The target is Heat shock protein 15.

Target sequence: MRIDKYLWCVRYYKTRNIATEACKKGHIRINGEAAKASKEVFPQDKIQIRKDQITYEIVVNDLPESRVGAKLVDLYRTDNTPPEAFEQAQAQQQAQEYYRKKGEGRPTKKDRRELEQFLENE

Starting minibinder sequence: DNLERRYERMVRRVVRRNEGKSAAEAMRRIRRMMKRSGLKDARLARKMTRLFIRLMVEQERRLNQ

A model of the two together, with the target as the first chain:
Amino acid sequence: MRIDKYLWCVRYYKTRNIATEACKKGHIRINGEAAKASKEVFPQDKIQIRKDQITYEIVVNDLPESRVGAKLVDLYRTDNTPPEAFEQAQAQQQAQEYYRKKGEGRPTKKDRRELEQFLENE
Amino acid sequence: DNLERRYERMVRRVVRRNEGKSAAEAMRRIRRMMKRSGLKDARLARKMTRLFIRLMVEQERRLNQ
Repeated sequence: MRIDKYLWCVRYYKTRNIATEACKKGHIRINGEAAKASKEVFPQDKIQIRKDQITYEIVVNDLPESRVGAKLVDLYRTDNTPPEAFEQAQAQQQAQEYYRKKGEGRPTKKDRRELEQFLENE
Repeated sequence: DNLERRYERMVRRVVRRNEGKSAAEAMRRIRRMMKRSGLKDARLARKMTRLFIRLMVEQERRLNQ
């Protein structure tokens, strides 16, 4: 099974075309190596998926024949993503939202200090 | 063969006992069963994992009819 189809089947992407584009952008690694959309996936392969500022880390349990219902995804893949990947992505989202409200572009050193205070209170 | 049929029965028992539980918990339990039973044949382990997944999908479909 192609990696782009597999990622769509286990619901990392809404459509297969989006999964194909993610492979073209270099967001997908299989066993440590960047994967073309056509790269074949096998059980026990380790896959890294960079999506929405999170690097997911999964292991293939088995290959589905079609897109899997949300309740059944864990039959086909095991999610080993470190919890800190989610925390880091959330902090980045909160920082972006904070600076957008202030109407400023990229953060300065002073802005980073204010952001750290804001995140500590959360 | 007799070994394969024994594992098929064990797999069906795990699926039945995990009705209404999450797919992640069921997957952990099937791995534990195969490990505790001393299953060392990788082909048989994969075959049993495929059977397990098929039965879990069928069970979920029945519960959501």

All structures here are predicted, and every binding outcome is computed from them rather than measured.

Step 1. Is the binder's M56I variant expected to keep, gain or lose binding to the target?

Result: It is likely to gain binding over the starting design. Position 56, on binder helix 3, rests against target L75 before and after. Elsewhere, binder A23 picks up target L72, while binder F52 leaves L75. The more rigid, branched isoleucine may seat the helices better against these leucines. M56I becomes the running best.

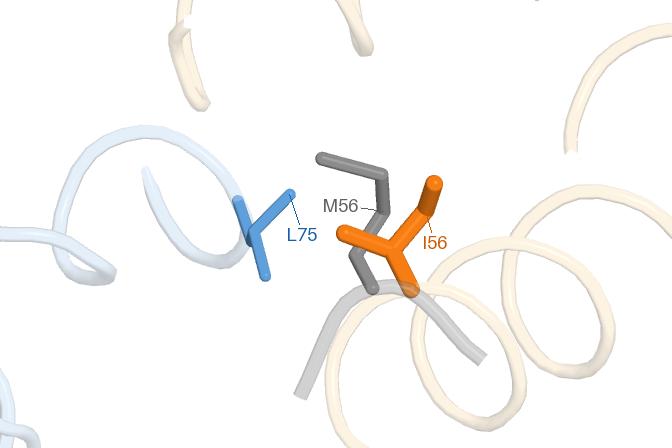
Binder mutation M56I beside target L75, with the old side chain in gray, the new one in orange and the target's residues in blue. Throughout, dashed lines are the polar contacts of just the one model drawn; the description keeps to bonds found in a majority of the models.

Step 2. After the binder mutation M27V, does predicted binding go down?

Result: Yes, it falls sharply. On helix 2, M27 reaches target N61 and L75, whereas valine reaches only L75. Binder A23 also loses target L72 and D74, although binder F52 regains L75. Valine is probably too short to span this patch, and M27 stays.

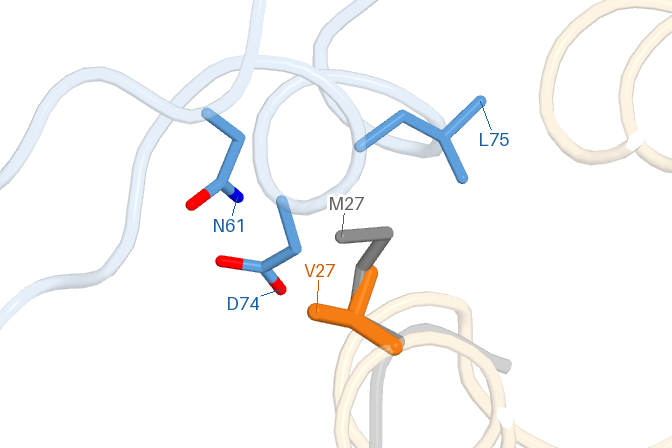
Binder mutation M27V with target N61, D74 and L75.

Step 3. What is the verdict on T49I in the binder?

Result: Neutral, by prediction. T49 on helix 3 has no consistent contact with the target, and isoleucine only grazes target N61. The added hydrophobic surface seems to find little to cover, so the running best keeps T49.

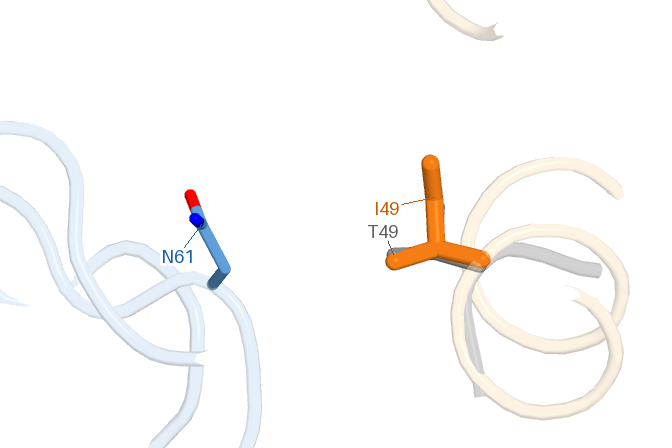
Binder mutation T49I near target N61.

Step 4. Should the binder's A23R variant be expected to keep, gain or lose binding?

Result: It is likely to lose a great deal. A23 on helix 2 tucks its methyl group against target L72, D74 and L75. With arginine, the binder cannot be placed reliably. A positive charge might seem to suit D74, but there is probably no room for so long a side chain. A23 stays.

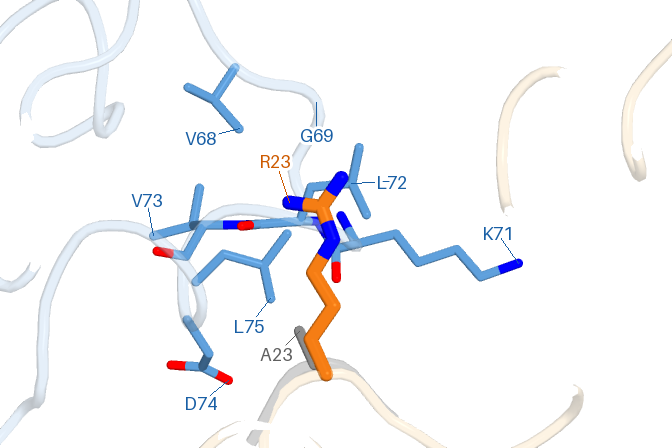
Binder mutation A23R laid onto the running best's pose, among target residues including K71, L72, D74 and L75.

Step 5. With M27F and I53K together in the binder, does predicted binding drop?

Result: Yes, steeply, and no dependable binding arrangement emerges. In the running best, M27 touches target N61 and L75, and I53 on helix 3 lies against target D62, L75 and Y76. A rigid ring could crowd the first site, and lysine could bury a charge in the second. Their effects cannot be separated, and neither is kept.

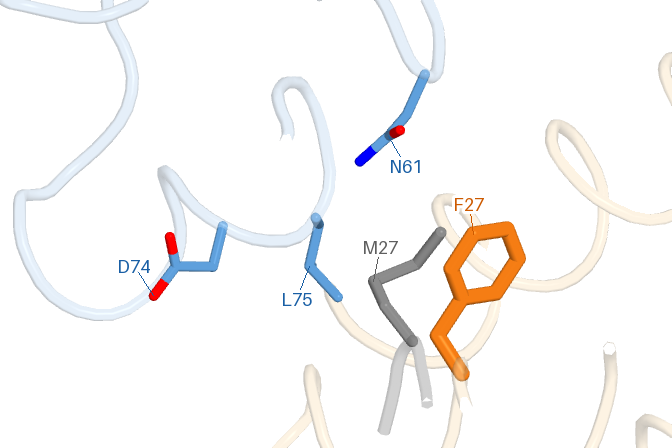
Binder mutation M27F laid onto the running best's pose, with target N61, D74 and L75.

Step 6. What is the verdict on the binder pair R50Y and E60R?

Result: Strongly detrimental in the prediction, with the binder's placement left uncertain. Beforehand, on helix 3, R50 brushes target D62, while E60 forms a salt bridge with target K71 and leans on L72. Tyrosine removes a positive charge near D62, and arginine puts one near K71. Either could hurt, and the pair is dropped.

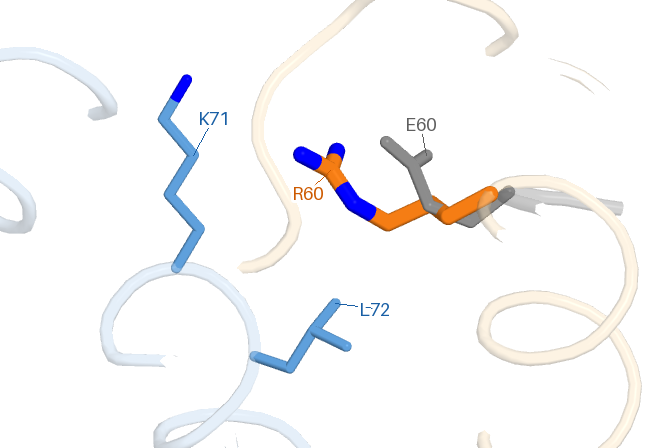
Binder mutation E60R with target K71 and L72.

Step 7. Is the binder expected to keep, gain or lose binding with A23I?

Result: A large loss is likely. Isoleucine meets the same target residues as alanine, L72, D74 and L75, so the contacts alone do not explain the fall. Its branched bulk may fit poorly where the binder and target helices approach closely. The running best retains alanine.

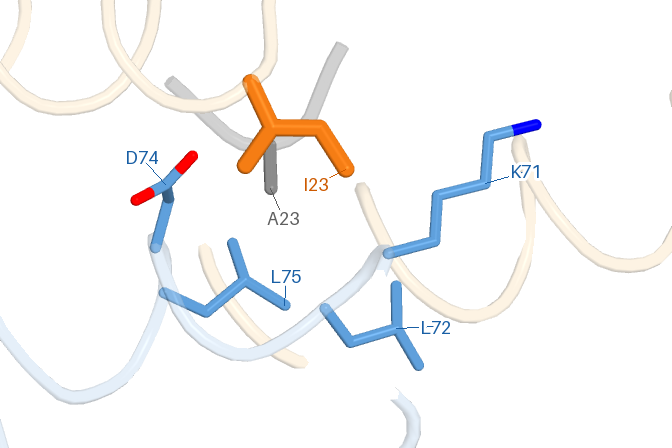
Binder mutation A23I with target K71, L72, D74 and L75.

Step 8. After the binder mutation A24K, does predicted binding go down?

Result: No, it goes up instead. Both alanine and lysine at this helix 2 position lie against target D74. A positive side chain beside an acidic one plausibly improves the charge match, although no salt bridge is seen. A24K joins M56I in the running best.

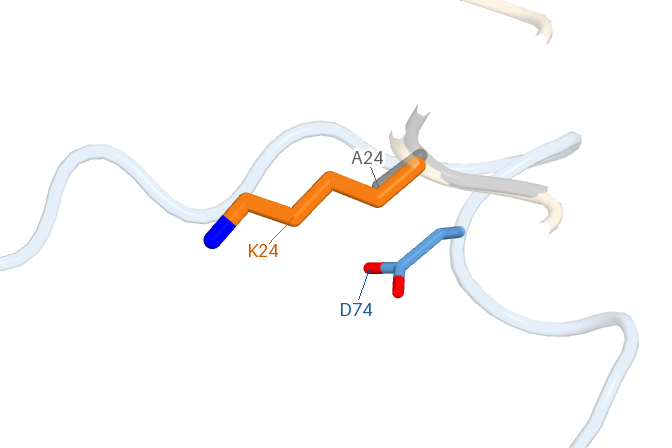
Binder mutation A24K beside target D74.

Step 9. What is the verdict on A23Y combined with M27I in the binder?

Result: Predicted to be highly detrimental. The original residues together cover target N61, L72, D74 and L75, but the variant yields no trustworthy complex. Tyrosine enlarges position 23 and isoleucine shortens the reach of position 27, echoing earlier losses, though this step isolates neither. Both are set aside.

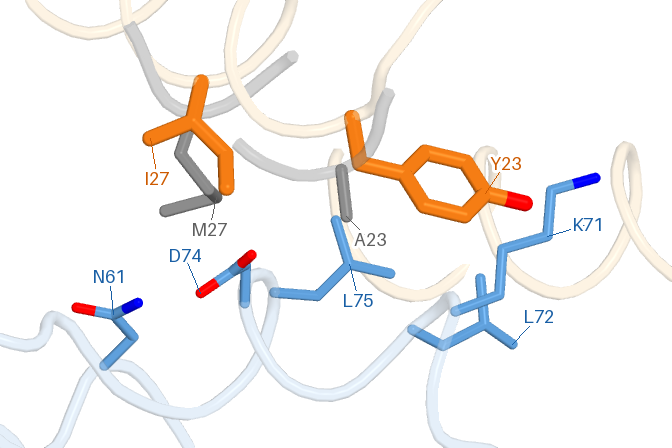
Binder mutations A23Y and M27I laid onto the running best's pose, with target N61, K71, L72, D74 and L75.

Step 10. Now that the binder carries K24, is A23R expected to keep, gain or lose binding?

Result: It is again likely to lose heavily. Alanine's fit against target L72, D74 and L75 gives way to a complex too uncertain to interpret. The neighbouring lysine does not appear to relieve the presumed crowding, and A23 remains.

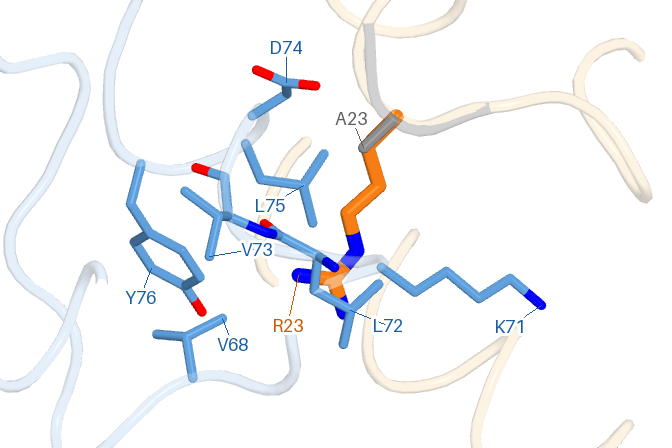
Binder mutation A23R laid onto the running best's pose, among target residues including L72, D74, L75 and Y76.

Step 11. Does predicted binding fall when the binder takes A23H?

Result: Yes, by a wide margin. Histidine hydrogen-bonds to the backbone of target K71 and still touches L75, but gives up L72 and D74. The binder shifts, its R50 gaining a salt bridge to target D62 and its E60 losing target L72. The new polar bonds apparently cannot make up for the disturbed packing, so A23H is left out.

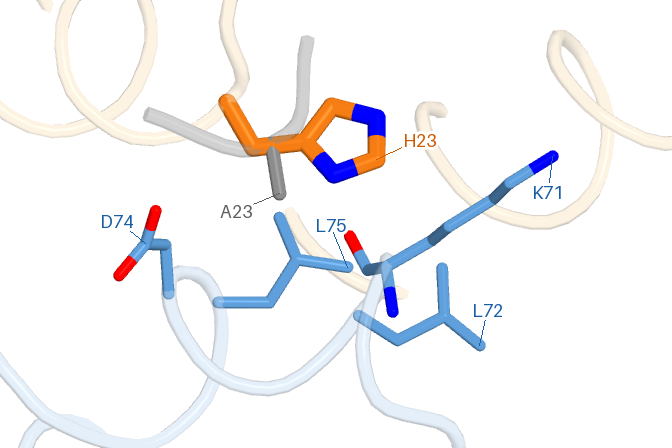
Binder mutation A23H with target K71, L72, D74 and L75.

Step 12. What is the verdict on R46W in the binder?

Result: Detrimental, as computed. R46 on helix 3 rests on P43 in a target loop, and so does tryptophan. Aromatic rings often stack well on proline, but this one gains no new partner. The contacts offer no clear cause for the loss, and the running best is unchanged.

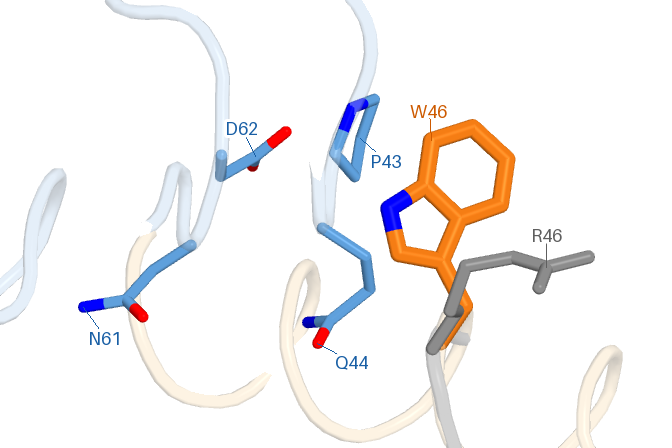
Binder mutation R46W with target P43, Q44, N61 and D62.

Step 13. Is the binder's E60I variant expected to keep, gain or lose binding?

Result: It is likely to lose substantially. In the running best, E60 lies against target L72; with isoleucine, no reliable placement is found. A neighbouring leucine might seem to invite a hydrophobic partner, but this site may need a polar group or dislike branching close to the backbone. E60I is not carried forward.

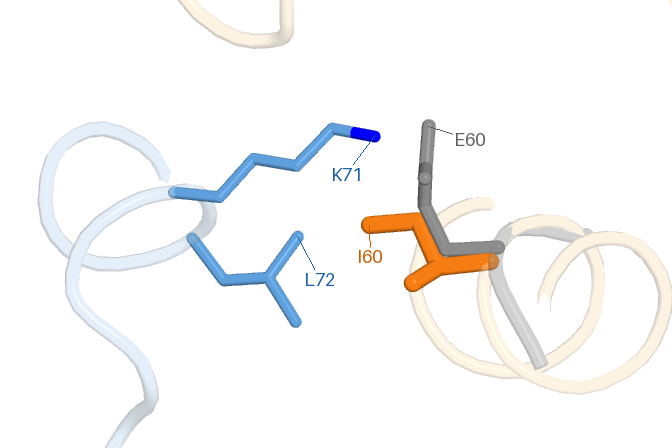
Binder mutation E60I laid onto the running best's pose, with target K71 and L72.

Step 14. After the binder mutation R46Y, does predicted binding go down?

Result: Yes, it goes down. Tyrosine keeps arginine's contact with target P43, so again the contacts give no explanation. Taken with R46W, the result suggests that a bulky ring suits this largely polar patch less well than a flexible polar chain. The mutation is dropped.

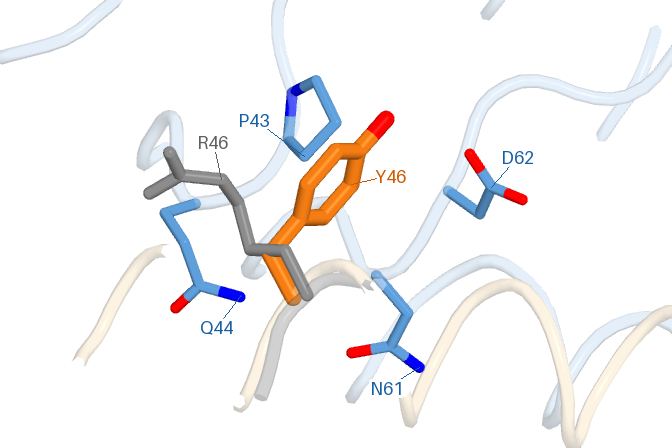
Binder mutation R46Y with target P43, Q44, N61 and D62.

Step 15. What is the verdict on the binder pair R46Q and E60H?

Result: Beneficial, by prediction. Glutamine holds on to target P43 and adds a hydrogen bond to the backbone of target N61, a role its amide suits. Histidine lies against target L72, as glutamate does, and binder R50 gains a salt bridge with target D62. The added bonds may anchor the target loop, but neither mutation can be credited alone. Both enter the running best.

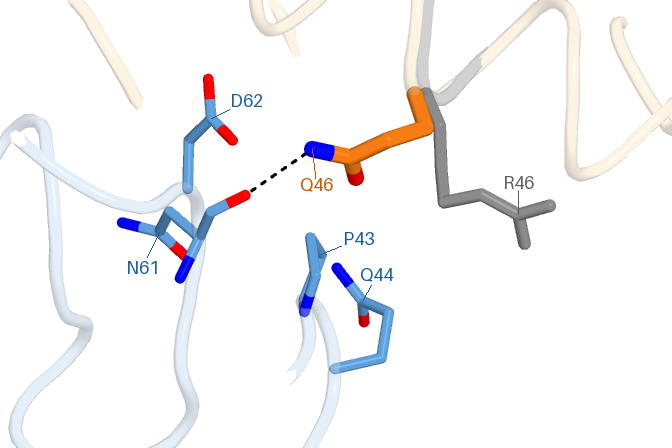
Binder mutation R46Q with target P43, Q44, N61 and D62.

Step 16. With R31P and Q46S together in the binder, does predicted binding decline?

Result: Yes, severely, and the binder's position becomes uncertain. In the running best, R31 on helix 2 hydrogen-bonds to target N61 and T78, while Q46 engages target P43 and N61. Proline cannot supply arginine's bonds and tends to disrupt helices, and serine may be too short to replace glutamine. Either or both could be responsible, and neither is kept.

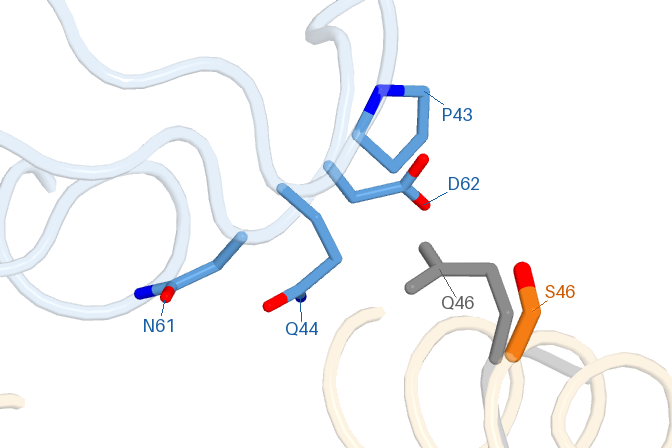
Binder mutation Q46S laid onto the running best's pose, with target P43, Q44, N61 and D62.

The best design overall is that of step 15, which carries A24K, R46Q, M56I and E60H. Its predicted binding ranks far above the start, and its interface is modelled with confidence.

Final sequence: DNLERRYERMVRRVVRRNEGKSAKEAMRRIRRMMKRSGLKDARLAQKMTRLFIRLIVEQHRRLNQ

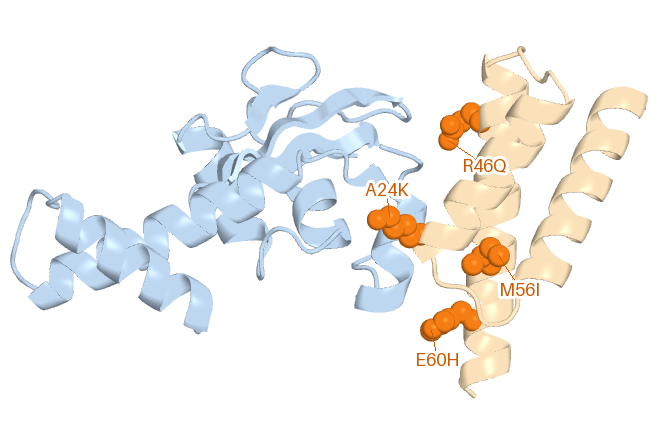
The whole final complex, with the target in pale blue, the binder in pale orange and the side chains that differ from the start as orange spheres.

Against this target, the predictions favor a close hydrophobic fit around target L75, supplied by binder A23, M27, I53 and I56. Position 23 does best small, since arginine, isoleucine and histidine all fare far worse than alanine. Position 27 prefers the reach of methionine to valine, while position 56 prefers isoleucine to methionine.

Around that core, they favor polar partners: binder K24 beside target D74, binder R31 bonded to target N61 and T78, and binder R50 paired with target D62. Binder Q46 and H60 are favored as a pair, the first meeting target P43 and the N61 backbone, the second target L72. The predictions argue against bulk at binder position 23, large aromatic rings at 46 and isoleucine at 60. Lysine at 53 and proline at 31 also look best avoided, though the evidence for each comes only from a double mutation.